Shaping a nanobody against an acylphosphatase

This site poses a problem of mixed chemistry. A helix and a neighbouring strand present leucines and isoleucine amid lysines and glutamates, so a binder has to cover hydrocarbon while accommodating charges of both signs. The target is an acylphosphatase from the Patescibacteria group, and the binder is a 120-residue nanobody.

Target sequence: MKHLDILLSGRVQGVGLRYQAKETADKLGLYGCARNLNDGGVFIEAEGNKSSLNQFLEWLKSSPGISEIKESEISESKIKGYREFQIY

Starting nanobody: QVQLQESGGGLVQPGGSLRLSCAASGSDFYYSDMGWYRQAPGKQREQVATISALDSIKYADSVKGRFTISRDNAKNTVYLQMNSLKPEDTAVYYCNARLGSGSPGGGNSWGQGTQVTVSS

In silico complex, binder last:
Amino acid sequence: MKHLDILLSGRVQGVGLRYQAKETADKLGLYGCARNLNDGGVFIEAEGNKSSLNQFLEWLKSSPGISEIKESEISESKIKGYREFQIY
Amino acid sequence: QVQLQESGGGLVQPGGSLRLSCAASGSDFYYSDMGWYRQAPGKQREQVATISALDSIKYADSVKGRFTISRDNAKNTVYLQMNSLKPEDTAVYYCNARLGSGSPGGGNSWGQGTQVTVSS
Repeated sequence: MKHLDILLSGRVQGVGLRYQAKETADKLGLYGCARNLNDGGVFIEAEGNKSSLNQFLEWLKSSPGISEIKESEISESKIKGYREFQIY
Repeated sequence: QVQLQESGGGLVQPGGSLRLSCAASGSDFYYSDMGWYRQAPGKQREQVATISALDSIKYADSVKGRFTISRDNAKNTVYLQMNSLKPEDTAVYYCNARLGSGSPGGGNSWGQGTQVTVSS
């Protein structure tokens, strides 16, 4: 059980990324959230088992939809105990 | 933390090729940005090539078209294919793993380095 903080930069807002992140997380049994940041980035918190998190990261590598992920920063932090994946 | 072990260095003639490998151990390889850096005697360590956790790649201008970085997450390994080697590529090459600043025990992890010498 791990918690990842995922910071994305590039063409990541206004392209459906947060919704697709929720769909993907729901399929993988991951909980957390996705939110737009004031600087134009997207911040994702994802909690779950290692295998599901790795698959979520593989999905992000595809630059889902019309998104274009130019930069990323991934950090591990404490489990918060999310029970669903929400968009903000 | 990621522990890193480089291999594949050695002595090669100009125009030759080497493939460096960096075996990573520890739990965080999938989430880490990985890179190769080099340091020649009397010089500062410089970035050679980086590959992010999401496979975004950057190269130093001096190696573009000659070096290729790749990662194999199944083997926890990062590679540097070095072609058309020149004497100026002579250096100790270091593997690096980076996690975001918020991670417990975060920051840079470095290998011990592997010597690459390009000489007639």

All structures and outcomes here come from computation, with nothing measured in an assay. Numbering is sequential along each chain, without an antibody scheme. Each variant is built on, and compared with, the best design so far, called the reference.

1. What does swapping serine 56 to arginine and glycine 102 to arginine do to binding? Prediction: It strengthens binding. Both original residues only graze the target. In CDR2, Arg56 hydrogen-bonds to the target's Ser63 and the backbones of Lys61 and Ile69. In CDR3, Arg102 lies against the target's Asp5, Phe43 and Ser75, with a backbone hydrogen bond to Ser75. Longer reach probably helps at one or both positions. This variant becomes the reference.

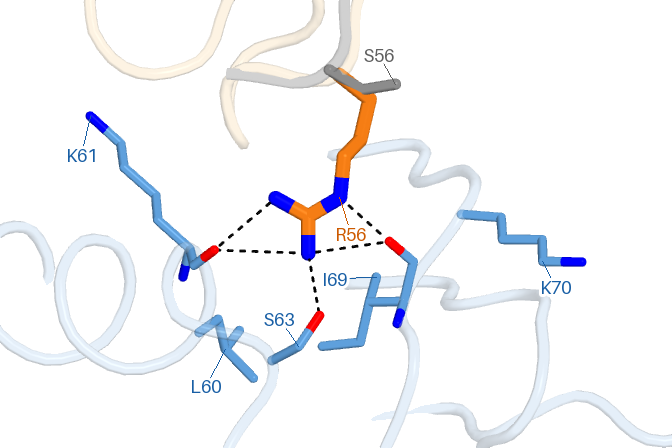
Serine 56 to arginine near target Lys61, Ser63 and Ile69, with the old side chain gray, the new one orange and target residues blue. Here and below, any dashes link polar atoms that lie close in one sampled model; only those that persist from model to model count as bonds in the text.

2. Would swapping tyrosine 31 to glutamine and lysine 58 to histidine hurt the binder's grip? Prediction: Yes, it would weaken binding. In CDR1, Tyr31 covers the target's Lys2, Leu4, Leu57 and Ile74, whereas glutamine offers a hydrogen bond to Glu76. His58 loses lysine's salt bridge to target Glu71. Either loss could outweigh the gains, which include a salt bridge from binder Asp28 to target Lys2.

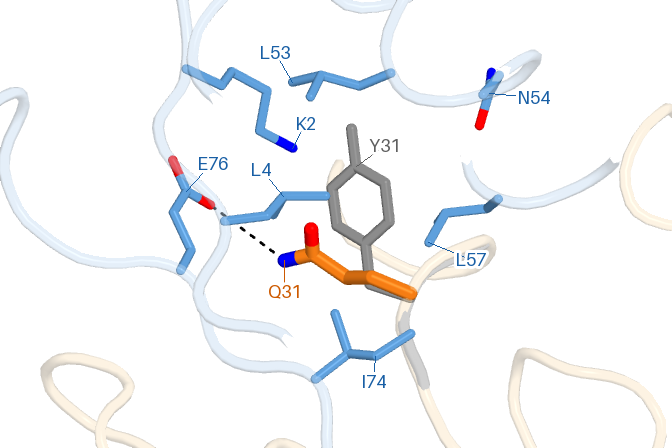
Tyrosine 31 to glutamine near target Leu4, Leu57, Ile74 and Glu76.

3. What follows from swapping tyrosine 31 to phenylalanine and arginine 102 to glycine? Prediction: Decline. Phe31 keeps the target's Leu4 and Ile74 but lets go of Lys2 and Leu57. Glycine has no side chain to lay against Asp5 and Phe43. Both swaps shrink the contact surface, and new contacts from binder Asp28 and Tyr30 apparently cannot compensate.

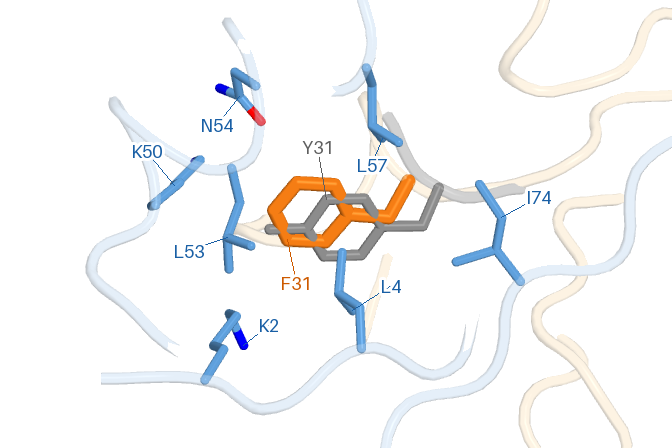
Tyrosine 31 to phenylalanine near target Lys2, Leu4, Leu57 and Ile74.

4. Would swapping tyrosine 31 to lysine and arginine 102 to tyrosine hurt how this binder sticks? Prediction: Yes, severely. No reliable docked structure emerges, so new contacts cannot be read. Lysine may be unwelcome where a ring covered the target's leucines beside Lys2, and tyrosine removes a positive charge near target Asp5.

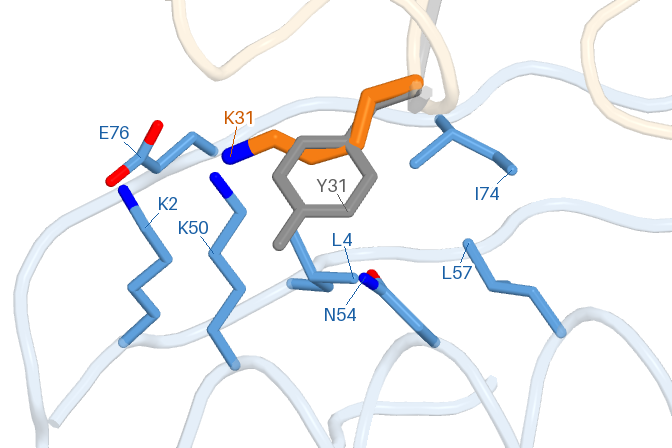
Tyrosine 31 to lysine, laid onto the reference pose near target Lys2, Leu4 and Leu57.

5. How does swapping tyrosine 30 to glutamate and tyrosine 31 to tryptophan affect binding? Prediction: It strengthens binding. Tyr30 rests on the target's Asn54, Leu57 and Glu58; Glu30 instead forms a salt bridge with Lys50 and a hydrogen bond with Asn54. Trp31 gives up target Ile74 but keeps Lys2, Leu4 and Leu57, adds Lys50, Leu53 and Glu76, and hydrogen-bonds to Asn54. A broad ring beside an acid seems to suit this mix of hydrocarbon and lysine. The pair is carried forward as the new reference.

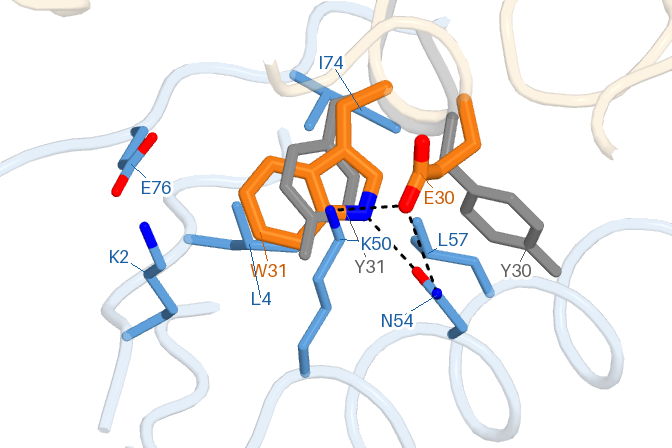
Tyrosine 30 to glutamate and tyrosine 31 to tryptophan near target Leu4, Lys50 and Asn54.

6. Would swapping arginine 56 to lysine and glycine 100 to asparagine loosen the grip? Prediction: Yes, greatly. Lys56 keeps the hydrogen bond to the target's Ile69 backbone but loses those to Lys61 and Ser63. Gly100 pairs backbone to backbone with target Ile74; Asn100 pairs with Glu76 instead and hydrogen-bonds to Glu73. CDR3 appears to slip along the strand, and binder Trp31 also loses some packing.

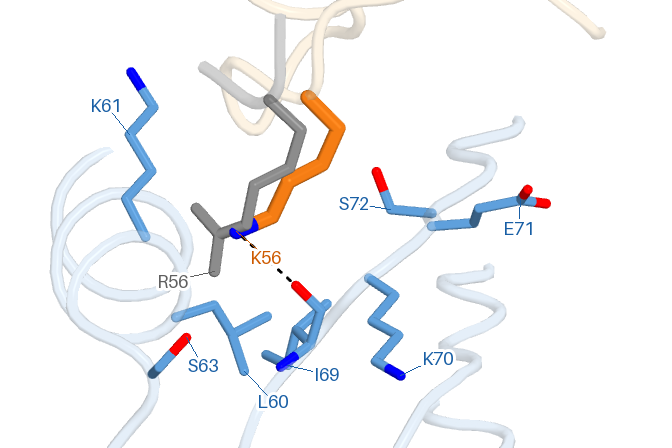
Arginine 56 to lysine near target Lys61, Ser63, Ile69 and Lys70.

7. Put briefly, what comes of swapping leucine 54 to proline and aspartate 55 to asparagine? Prediction: Steep decline. The model cannot place this variant with confidence. In the reference, binder Leu54 nestles among the target's Leu57, Leu60, Lys61 and Ser72, while Asp55 forms a salt bridge with Lys61. Proline may distort CDR2 and fill less space, and neutral asparagine cannot balance the lysine's charge.

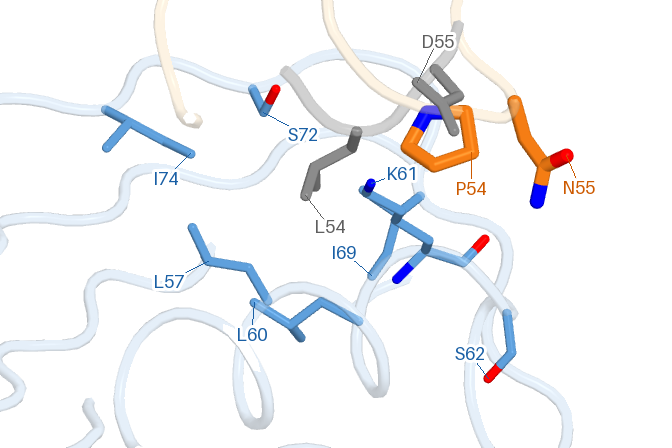
Leucine 54 to proline and aspartate 55 to asparagine, laid onto the reference pose near target Leu57, Leu60 and Lys61.

8. Would swapping glutamate 30 to aspartate and leucine 99 to glycine harm binding? Prediction: Yes, it hurts. Aspartate keeps the charge but is a carbon shorter, which may be why it loses the salt bridge to target Lys50 and the hydrogen bond to Asn54. Position 99 only brushes target Ile74 either way, but binder Gly100 and Ser101 lose backbone hydrogen bonds, so glycine may be loosening CDR3.

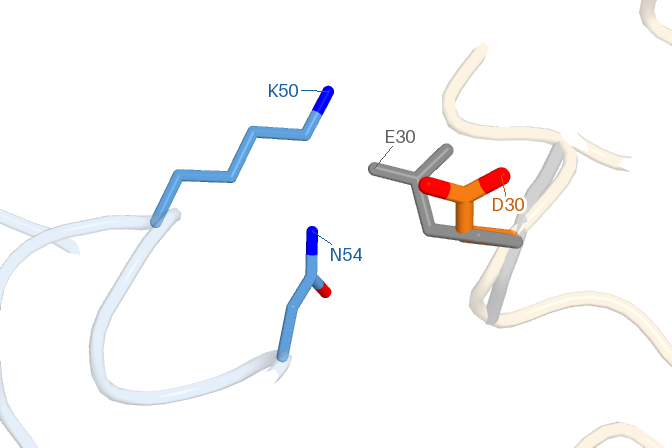
Glutamate 30 to aspartate near target Lys50 and Asn54.

9. What does swapping aspartate 28 to leucine and arginine 56 to lysine do to binding? Prediction: It weakens binding. Leucine removes a like charge from beside target Glu76 but makes little contact itself. Lys56 reaches the target's Ser63 and Ile69, yet again misses the Lys61 backbone. Arginine's branched tip can probably bridge more acceptors than lysine's single amine. The milder loss than in variant 6 hints that Asn100 does harm there.

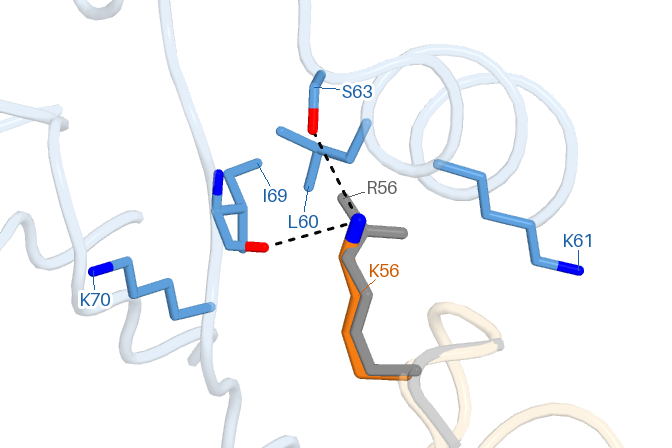
Arginine 56 to lysine near target Lys61, Ser63 and Ile69.

10. Would swapping tryptophan 31 to glutamate and arginine 102 to serine hurt the binder's hold? Prediction: Yes, it would weaken it drastically, leaving no trustworthy pose. Glutamate puts a charge where the ring covers the target's leucines, close to acidic Glu76. Serine is too short to replace Arg102, which in the reference lies on target Phe43 and forms a salt bridge with Asp5. Either change could be responsible.

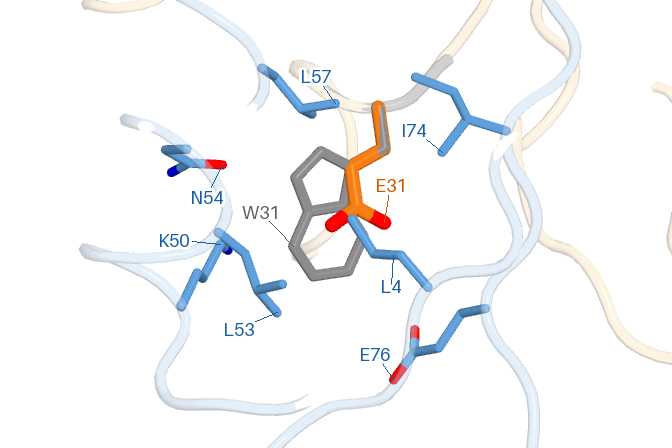
Tryptophan 31 to glutamate, laid onto the reference pose near target Leu4, Leu53 and Glu76.

11. In brief, what is the consequence of swapping leucine 99 to methionine and serine 103 to asparagine? Prediction: None of note. Met99 rests on target Ser75, where leucine only skims Ile74. Asn103 also touches Ser75 and preserves serine's hydrogen bond to the Glu76 backbone. Extra contact with a small polar residue seems to be worth little, and the reference stays.

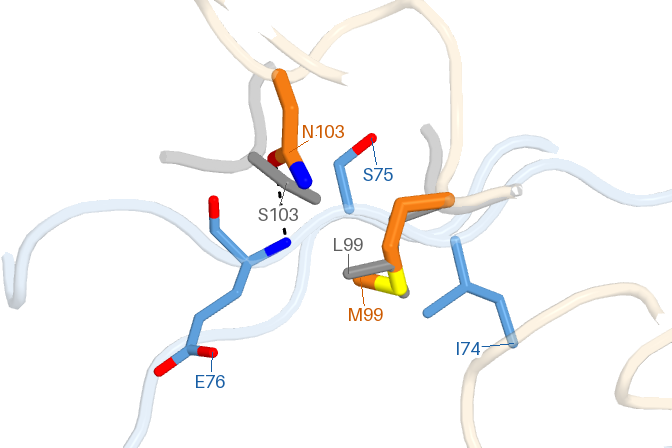
Leucine 99 to methionine and serine 103 to asparagine near target Ile74, Ser75 and Glu76.

12. Would swapping arginine 56 to glutamine and leucine 99 to phenylalanine hurt how the binder sticks? Prediction: Yes, it should. Gln56 keeps the bond to the target's Ile69 backbone but trades Lys61 and Ser63 for Glu71 and Ser72. Phe99 spreads over target Ile74, Ser75 and Glu76, while binder Ser101 and Arg102 lose backbone hydrogen bonds. The added bulk may pry CDR3 from the strand.

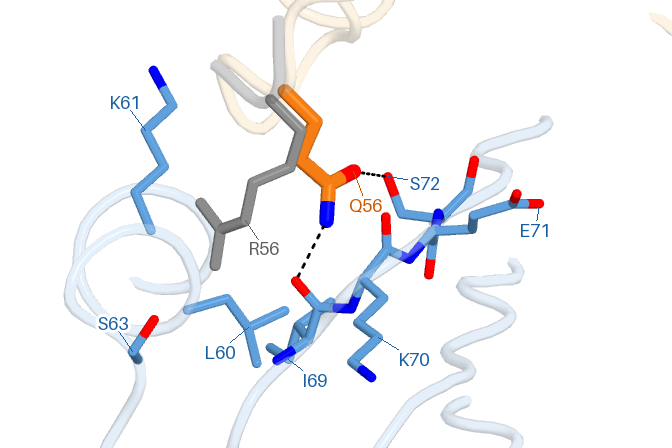
Arginine 56 to glutamine near target Lys61, Ser63, Ile69 and Ser72.

13. What happens to binding on swapping aspartate 55 to isoleucine and arginine 56 to tyrosine? Prediction: It weakens sharply. Ile55 still touches target Lys61 but cannot form the salt bridge. Tyr56 holds on to target Ile69 and loses the hydrogen bonds to Lys61 and Ser63. Packing alone seems a poor substitute for polar partners at the end of this helix.

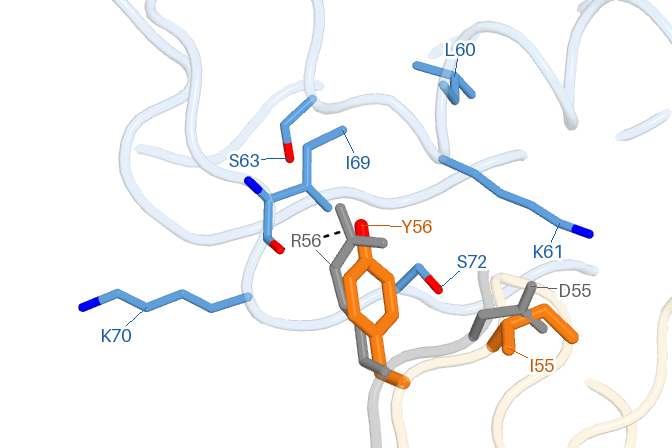
Aspartate 55 to isoleucine and arginine 56 to tyrosine near target Lys61, Ser63 and Ile69.

14. Would swapping alanine 53 to valine and isoleucine 57 to threonine hurt the grip? Prediction: No, it would improve it. Binder Ala53 hardly reaches the target, whereas valine's extra methyl groups settle against Ile74. Binder residue 57 makes no lasting contact in either form, so contacts do not explain any part it plays. Elsewhere, Asp28 gains a salt bridge to target Lys2 and Trp31 leaves target Leu57. Valine is a plausible, unproven, source of the gain. Both swaps enter the reference.

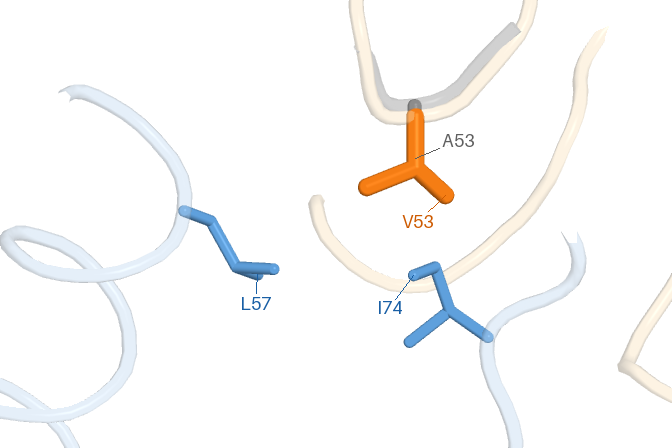
Alanine 53 to valine near target Leu57 and Ile74.

15. In short, what results from swapping glutamate 30 to aspartate and leucine 54 to glycine? Prediction: Severe decline. No dependable complex is modelled. Glycine strips away the side chain that sits against the target's Leu57 and Leu60, and aspartate may again fall short of Lys50. Since variant 8 docks despite Asp30, losing the binder's leucine is the likelier main cause.

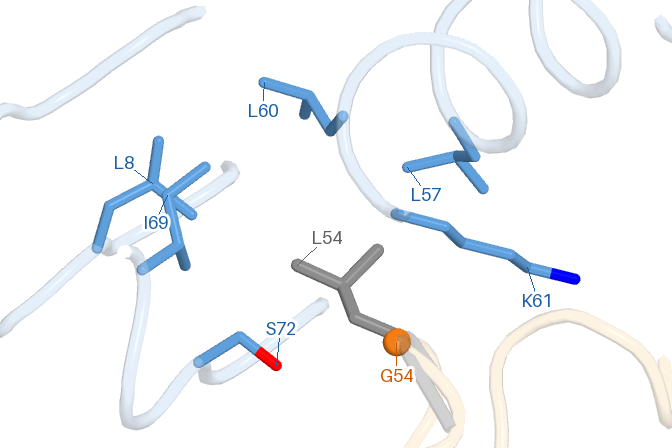
Leucine 54 to glycine, laid onto the reference pose near target Leu57, Leu60 and Lys61.

16. Would swapping tryptophan 31 to glutamate and arginine 56 to glutamate hurt binding? Prediction: Yes, badly, with no convincing placement on the target. Glu31 cannot supply the ring's broad cover over the target's Leu4 and Leu53. Glu56 cannot donate hydrogen bonds to the backbone oxygens of target Lys61 and Ile69, and may repel them.

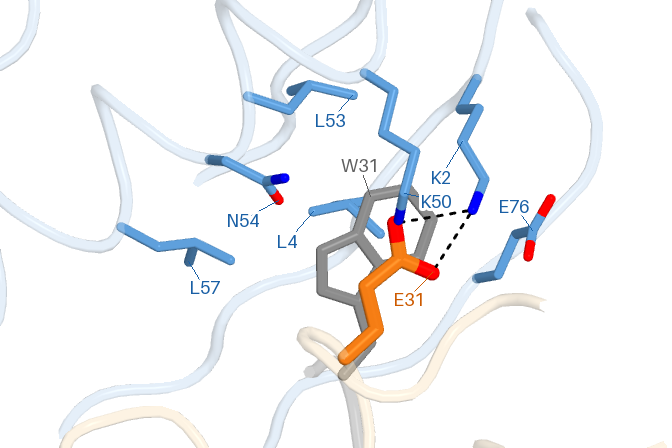
Tryptophan 31 to glutamate near target Leu4, Leu53 and Glu76.

The best design is variant 14, which combines Glu30, Trp31, Val53, Arg56, Thr57 and Arg102. Its modelled interface is confident, and it is predicted to bind far better than the start.

Final nanobody: QVQLQESGGGLVQPGGSLRLSCAASGSDFEWSDMGWYRQAPGKQREQVATISVLDRTKYADSVKGRFTISRDNAKNTVYLQMNSLKPEDTAVYYCNARLGSRSPGGGNSWGQGTQVTVSS

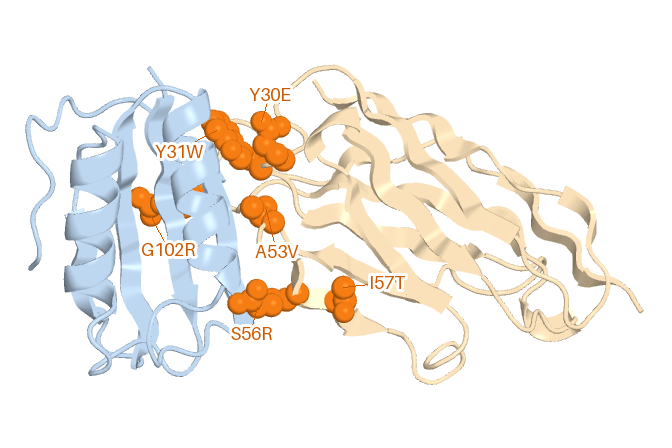
The whole final complex, with the target pale blue, the binder pale orange and side chains that differ from the start as orange spheres.

What does this target want from a binder? Because the swaps come in pairs, each preference is an inference. The predictions favor a hydrophobic centre: a large aromatic at binder position 31 over the target's Leu4 and Leu53, valine at 53 against Ile74, and leucine at 54 against Leu57 and Leu60. Around it they favor matched charges, with binder Glu30 reaching target Lys50, Asp55 meeting Lys61, and Lys58 meeting Glu71. They favor arginine at 56 for the target's Ser63 and nearby backbone, and at 102 for Asp5 and Phe43. Glycine at 100 suits backbone pairing with the target strand, while 99 and 103 tolerate conservative swaps.

The changes to avoid, by these predictions, are a charge or smaller side chain at 31, a shorter acid at 30, glycine or proline at 54, a neutral residue at 55, replacement of either arginine, and swaps at 99 or 100 that unsettle CDR3's backbone hydrogen bonds.